# Side-chain replacements in a nanobody against Corynebacterium sortase

Target, Corynebacterium sortase: MRRVTAILLIPALLLAACGKKEQDDVSAPAPETSISTSTTATPTPTKMENQSPPPATVGGFEMDGPAPVVGAQFASMPYELPLNPAGPQESMVRWVEGWGQNPSTVEQGTMYVLGHAWGQQKLVFNSISEVVTAAVNLNEPPQQVPAASGGTVGRYASDVLNGSRITMKDAAGNERVWIVDNAWLVDKYDAIEDAELMNENDKGRIILIACSVSGTQDLGYNVIVSGHLA

Starting nanobody, numbered sequentially rather than by an antibody scheme: EVQLVESGGGLVQPGGSLRLSCAASGFTFSDYTMAWFRQAPGKEREFVAESDPGGNLRYGASVVGRFTMSRDDSKNTVYLQMNSLRAEDTAVYYCAAVLSSFGLVALIYWGQGTLVTVSS

Predicted complex (target, then binder):
């Protein structure tokens, strides 16, 4: 006997998951930290499950303050599960099409931006993961905050990044700036229940999402940075 | 079709041990994070243990040091060795196969569960 619990960011998708026509074989989506290979001018592989050309870079991304992100680039990614931001892991962040807002519509709600972080490599969001994780105490009980389905979810919040400026600058030179106002760790199995995280209607908000970092292993937390347009 | 079948639950005295098994089929086992959860009557489901495709282990705070998870990719099976059992470990234990991308848990397949009762 099996159960399928789709932990999807949108409740309406619960029915679409029943009709999802993935090829009968459980394809092995990129399980490791590898990104689907970038495509050059040469012919790309045509297999759908194995090929994802790197999205074109649309601009620069940076954050100042105690967890700096410098020399990064941003582009979009499709809202396709599993969410795996393509491109160079050391320098690419991705906003998610179909989940919240894009850079042009961010005044309407929340824009979600994903970046890789690993404890053993310097990836684009390593600075965020390392600084926020060091600023909380995982040996104490987490703060309980409202859960989306009712009840509470535990997380570890810190003001360590508050006041940091997140800047996105497109190829035309248009610039958007957010001011960080919160950061926290939430267990990866609880993240979908974090009502503040999942609130797509917080106008002018950016959410950065990275894996938590340890020196030797994944701690099982998502590391979250929240900011609002300046 | 994804199937997860737990076994090994039962009645045990405090301080005792049990070993749970979960046989999996219908997906590429070695590509998934395998996890154990439990749910006691009237409580929310609680994380117990996980083993990712790289073999890294993580345990819930209430069981660390007492429970040991392992996986055998050649048998598509995960195990939970539960030692030094306490009354508060009484729960239905669920095996899960987890599709997680980049730390975002996107999809969980659940087994039917196996009951563990710790009682004198």
């Amino acid at each position: 006997m099996r159960r399928v619990t789709a932990i999807l960011l949108i409740p309406a998708l619960l029915l679409a998951a029943c009709g999802k026509k993935e090829q009968d074989d459980v394809s092995a989506p990129a399980p490791e930290t590898s990104i689907s290979t970038s495509t050059t001018a040469t012919p790309t592989p045509t297999k759908m499950e194995n090929q994802s050309p790197p999205p074109a870079t649309v601009g620069g991304f940076e954050m100042d303050g105690p967890a700096p992100v410098v020399g990064a680039q941003f582009a979009s990614m499709p809202y396709e599960l599993p969410l795996n931001p393509a491109g160079p892991q050391e320098s690419m962040v991705r906003w998610v099409e179909g989940w919240g807002q894009n850079p042009s519509t961010v005044e309407q709600g929340t824009m979600y931006v994903l970046g890789h972080a690993w404890g053993q490599q310097k990836l684009v969001f390593n600075s965020i993961s390392e600084v926020v994780t060091a600023a909380v105490n995982l040996n104490e009980p987490p703060q309980q905050v409202p859960a989306a389905s009712g009840g509470t979810v535990g997380r570890y919040a810190s003001d360590v990044l508050n006041g940091s400026r997140i800047t996105m600058k497109d190829a035309a030179g248009n610039e958007r700036v957010w001011i960080v106002d919160n950061a926290w760790l939430v267990d990866k199995y609880d993240a979908i229940e974090d009502a503040e995280l999942m609130n797509e209607n917080d106008k002018g908000r950016i959410i950065l999402i990275a894996c938590s970092v340890s020196g030797t292993q994944d701690l099982g937390y998502n590391v979250i940075v929240s900011g609002h347009l300046a | 079709e994804v199937q997860l079948v737990e076994s090994g639950g039962g009645l045990v005295q405090p301080g005792g041990s049990l070993r749970l098994s979960c046989a999996a089929s219908g997906f590429t086992f070695s590509d998934y994070t395998m996890a154990w959860f439990r749910q006691a009557p009237g409580k929310e489901r609680e994380f117990v243990a996980e083993s990712d495709p790289g073999g890294n282990l993580r345990y819930g705070a209430s069981v660390v040091g007492r429970f040991t998870m392992s996986r055998d990719d050649s048998k598509n099976t995960v195990y939970l060795q539960m030692n030094s059992l306490r009354a508060e470990d009484t729960a239905v234990y669920y095996c899960a196969a987890v599709l997680s991308s980049f730390g975002l848990v996107a999809l969980i397949y659940w087994g039917q569960g196996t009951l563990v009762t710790v009682s004198s």

All structures and binding outcomes described here were predicted by computer, not measured.

## CDR2 and the middle of CDR3

Round 1 combined E50→G with F102→N and scored far below the starting design. Binder E50 had formed a salt bridge with target K188 and a hydrogen bond to Y189, while F102 had rested against target P85, H116 and C211. The variant had no reliable pose, and losing either the charge or the ring could have been responsible.

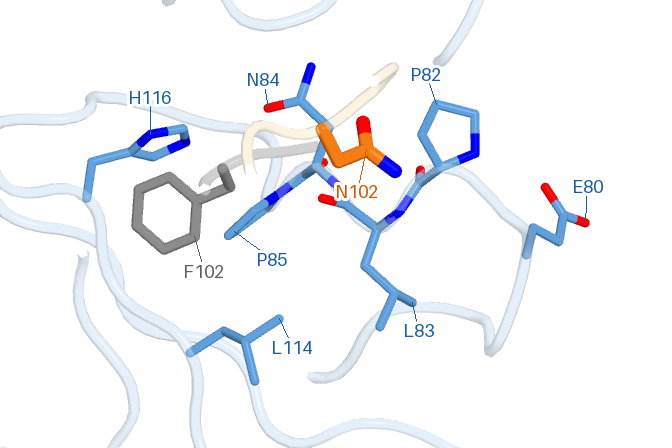
F102→N overlaid on the earlier pose near target L83, P85 and H116, with the old side chain gray, the new one orange and target residues blue. The close-ups each come from a single predicted structure, whose polar contacts are dashed; the text follows the consensus of the predictions, so the two can differ.

In round 2, L99→T and L104→T underperformed in silico. The leucines had touched target P82 and I209, respectively. No dependable pose emerged, perhaps because threonine is too short and polar for those nonpolar surfaces.

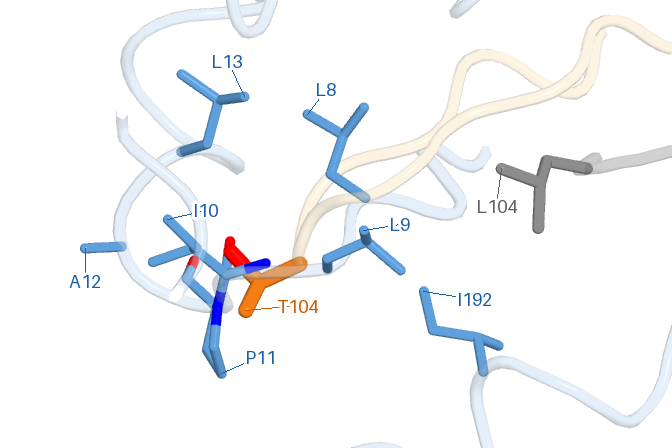
L104→T overlaid on the earlier pose, with target L8, I10 and I192.

Round 3 paired L99→I with L104→Y, also for a predicted loss. Isoleucine branches closer to the backbone than leucine, and tyrosine is larger. Either shape might have disturbed the same two contacts, but the placement was too uncertain to tell.

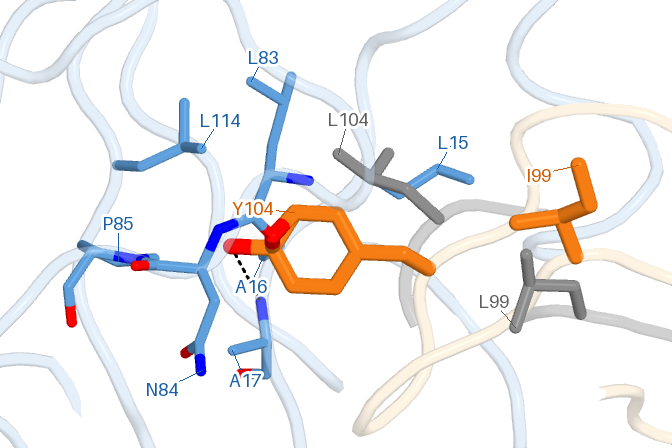
L99→I and L104→Y, with target L83, P85 and L114.

R58→Y with L99→I, in round 4, ranked far lower than the start and gave no trustworthy pose. Binder R58 had paired with target D187 and lain against G220. Tyrosine could not supply that salt bridge, although L99→I may have shared the blame.

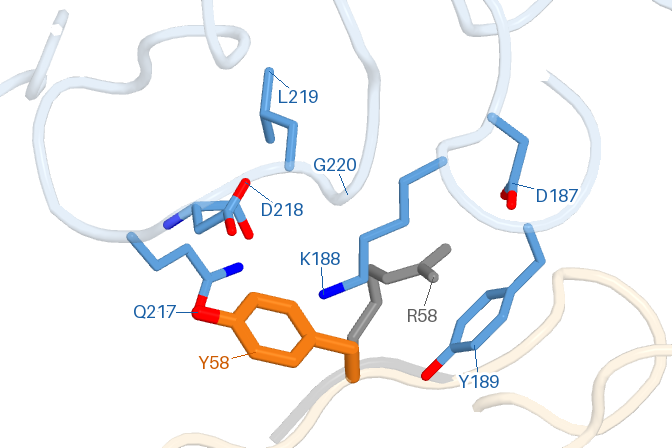
R58→Y overlaid on the earlier pose near target D187, K188 and G220.

Round 5, Y32→F with E50→W, was computed to be strongly unfavorable, and the binding mode was unresolved. Binder Y32 had made no lasting contact, so the likelier cause was placing a bulky, neutral ring where glutamate had engaged target K188 and Y189.

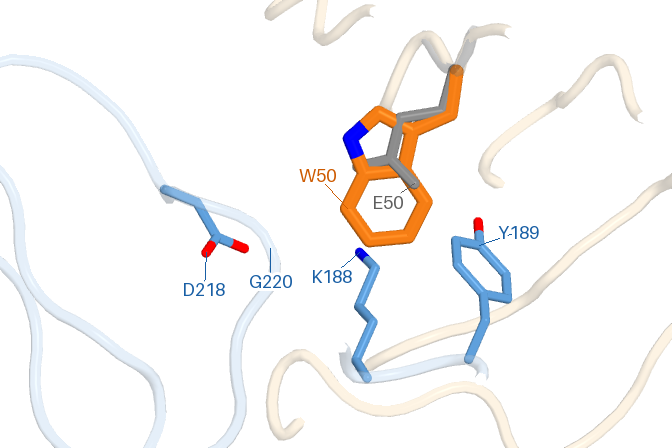
E50→W overlaid on the earlier pose near target K188 and Y189.

## CDR1 and the far end of CDR3

In round 6, G26→N and L107→F scored about level with the start, which remained the current lead. Binder position 26 made no steady contact with either side chain. L107 had only grazed target V4, whereas phenylalanine reached L8, A12 and L81, yet this extra nonpolar contact brought no clear predicted benefit.

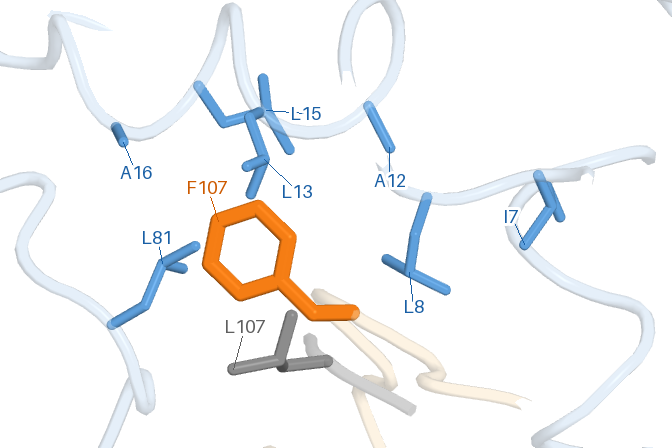
L107→F, with target L8, A12 and L81.

Round 7 joined E50→S to Y109→L and scored far below the lead, without a credible pose. Binder Y109 had no persistent target partner. Serine is neutral and much shorter than glutamate, which again pointed to the lost bonds with target K188 and Y189.

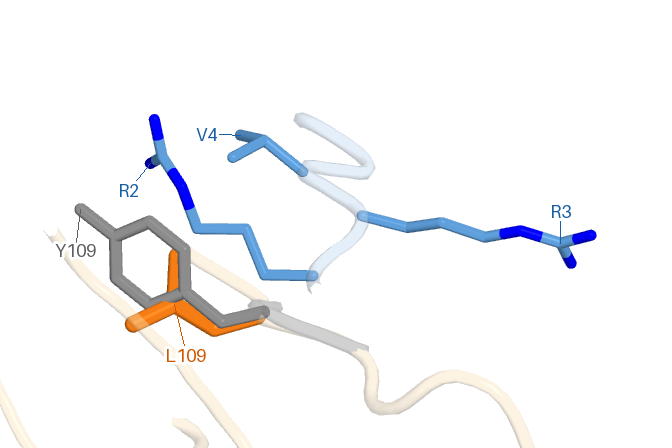
Y109→L overlaid on the earlier pose, with target R2, R3 and V4.

## The CDR3 tip and its flanks

F102→Y and V105→I, in round 8, outperformed the start in silico and gave the new current lead. The pose shifted: the ring at binder position 102 kept target H116 but traded P85 and C211 for L83, and binder L99 left target P82. I105 touched target K188 and Y189 as valine had. Both replacements added a little bulk to a similar shape, which may have improved the fit, but their effects could not be separated.

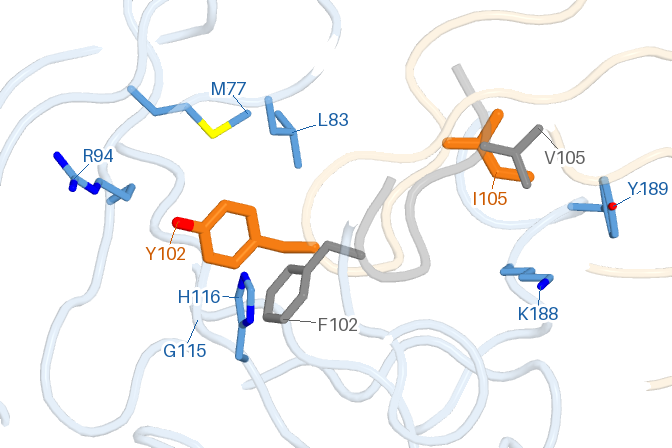
F102→Y and V105→I, with target L83, H116, K188 and Y189.

Round 9 introduced Y32→E and G54→K, for a large predicted loss. Neither binder position had held a steady contact, and the variant could not be placed reliably, so the contacts offered no explanation. The new charges or the loss of a flexible glycine may have altered the loops.

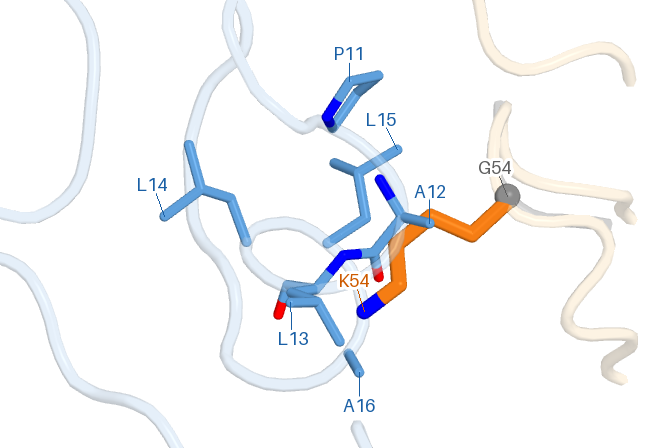
G54→K overlaid on the earlier pose, with target P11 through A16.

In round 10, R58→Q with I108→S ranked far lower and left the pose undetermined. In the lead, binder I108 had no stable contact, while R58 paired with target D187 and touched G220, despite lying near the like charge of K188. Glutamine removed both attraction and repulsion, and the result hinted that arginine had been helpful on balance.

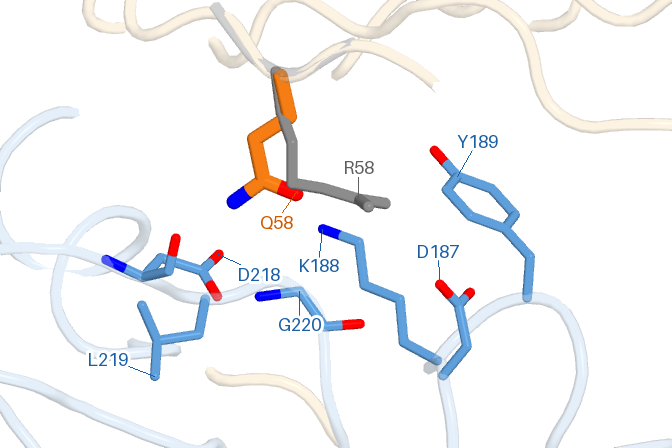
R58→Q overlaid on the earlier pose near target D187, K188 and G220.

Round 11, N56→I with A106→L, was computed to be favorable, and the variant became the current lead. Binder position 56 had no regular partner before or after. Leucine at 106 reached target L83, where alanine had made no steady contact, and in the shifted pose binder S101 regained a hydrogen bond to the L83 backbone. The new leucine pairing was a plausible cause, though it was not tested alone.

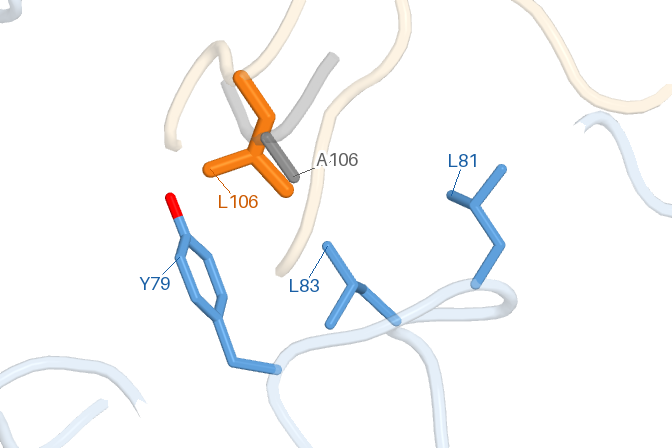
A106→L, with target Y79, L81 and L83.

E50→F and I105→W scored far below that lead in round 12, with no convincing pose. Both binder positions had contacted target K188 and Y189. Phenylalanine removed the salt bridge and hydrogen bond, and tryptophan may have crowded the same spot. Any relief of the repulsion between binder E50 and target D218 apparently failed to compensate.

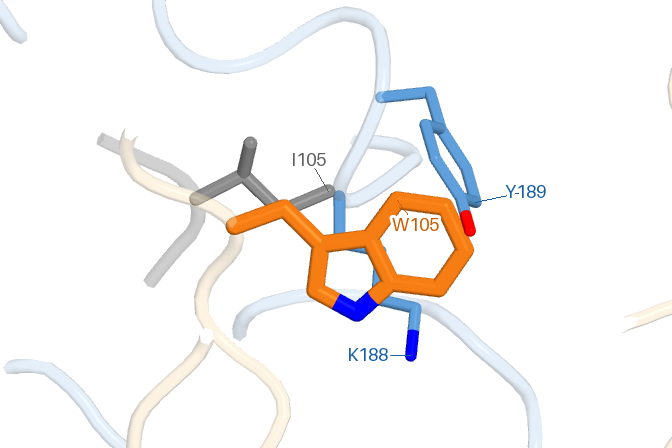
I105→W overlaid on the earlier pose near target K188 and Y189.

Round 13 combined Y102→M with L107→Y and underperformed by a wide margin in silico. In the lead, binder Y102 had nestled against target M77, R94, L114, G115 and H116, with a hydrogen bond to R94 and a backbone one to A17. Methionine kept only H116. The pose moved, and binder Y107 met target L8, L104 met L114, and R58 paired with D187, but these additions seemingly did not make up for the missing ring.

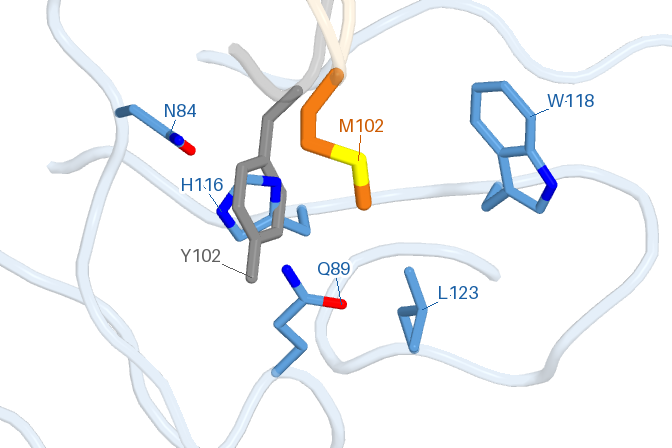
Y102→M, with the old binder overlaid on the new pose, near target N84, H116 and W118.

In round 14, Y32→R and Y102→S ranked far lower as well, and no firm pose was found. Binder Y32 still had no consistent contact. Serine kept a hydroxyl at 102 but lacked the reach and broad face of tyrosine, which suggested that the ring itself mattered.

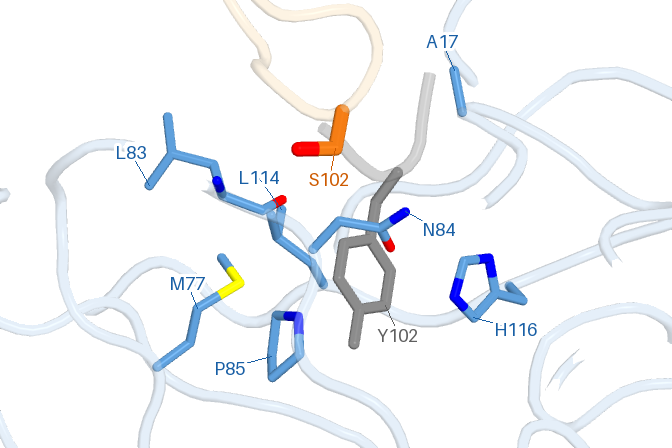
Y102→S overlaid on the earlier pose near target M77, L114 and H116.

## The lysine site and the CDR3 backbone

Round 15, S100→E with I108→E, produced a predicted gain and was carried forward as the current lead. Binder S100 had lacked a steady partner, whereas glutamate lay along target K188 and formed a salt bridge with it. E108 gave up isoleucine's contact with target Y189, and the shifted pose brought binder L106 and L107 onto target L81. A second acid at the lysine was a reasonable explanation, although the repositioning may also have helped.

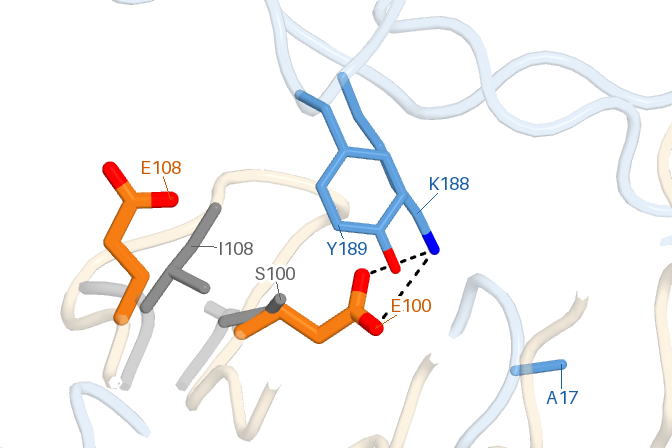
S100→E and I108→E, with target A17, K188 and Y189.

I56→Y with G103→L, in round 16, was computed to be strongly unfavorable. Binder Y56 gained packing and a hydrogen bond at target Q120, and L103 touched target I209, but glycine's backbone hydrogen bond to target N222 disappeared. As the pose moved, binder E50 settled against target Y189, while S101 and L106 lost their contacts with target L83 and Y102 left M77. A side chain at 103 may have pushed the loop out of place.

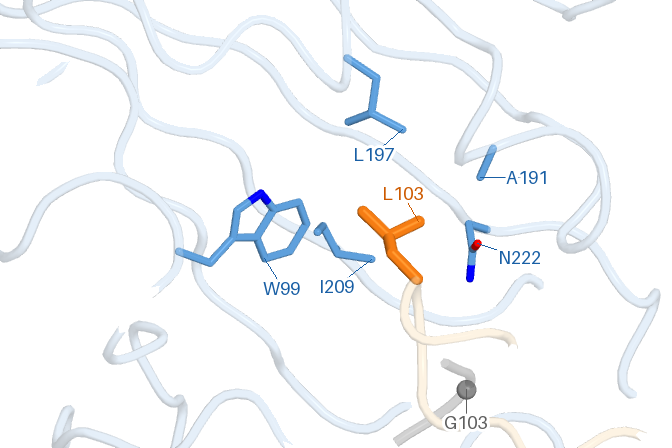
G103→L, with the old binder overlaid on the new pose, near target W99, I209 and N222.

## The whole interface

The best design overall came from round 15 and carried N56→I, S100→E, F102→Y, V105→I, A106→L and I108→E. It ranked far higher than the start and had a confidently predicted interface.

Final nanobody: EVQLVESGGGLVQPGGSLRLSCAASGFTFSDYTMAWFRQAPGKEREFVAESDPGGILRYGASVVGRFTMSRDDSKNTVYLQMNSLRAEDTAVYYCAAVLESYGLILLEYWGQGTLVTVSS

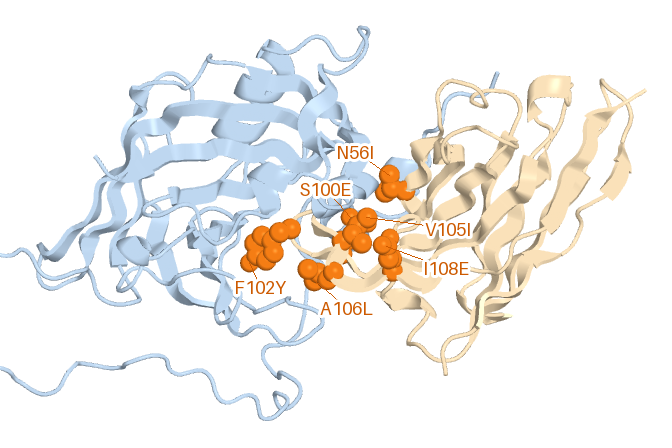
The final complex, with the target pale blue, the binder pale orange and the replaced side chains as orange spheres.

The predictions favored acidic side chains at binder positions 50 and 100 around target K188. Next to it, target Y189 took a hydrogen bond from binder E50 and nonpolar packing from F37, F47, V98 and I105. An aromatic ring was preferred at binder position 102, where tyrosine covered target M77, L114, G115 and H116. The target loop from L81 to L83 suited leucines at binder positions 99, 106 and 107, with S101 bonding to its backbone. Binder G103 kept a backbone hydrogen bond to target N222, and L104 rested on target W99.

Because replacements came in pairs, the cautions were inferences. The predictions disfavored removing the acid at binder position 50, removing the ring at 102, replacing the leucines at 99 and 104, and adding much bulk at 103 or 105. They also favored keeping binder R58 against target G220, even though its salt bridge to D187 was absent from the final pose. New contacts with target L8 or Q120 never accompanied a predicted gain.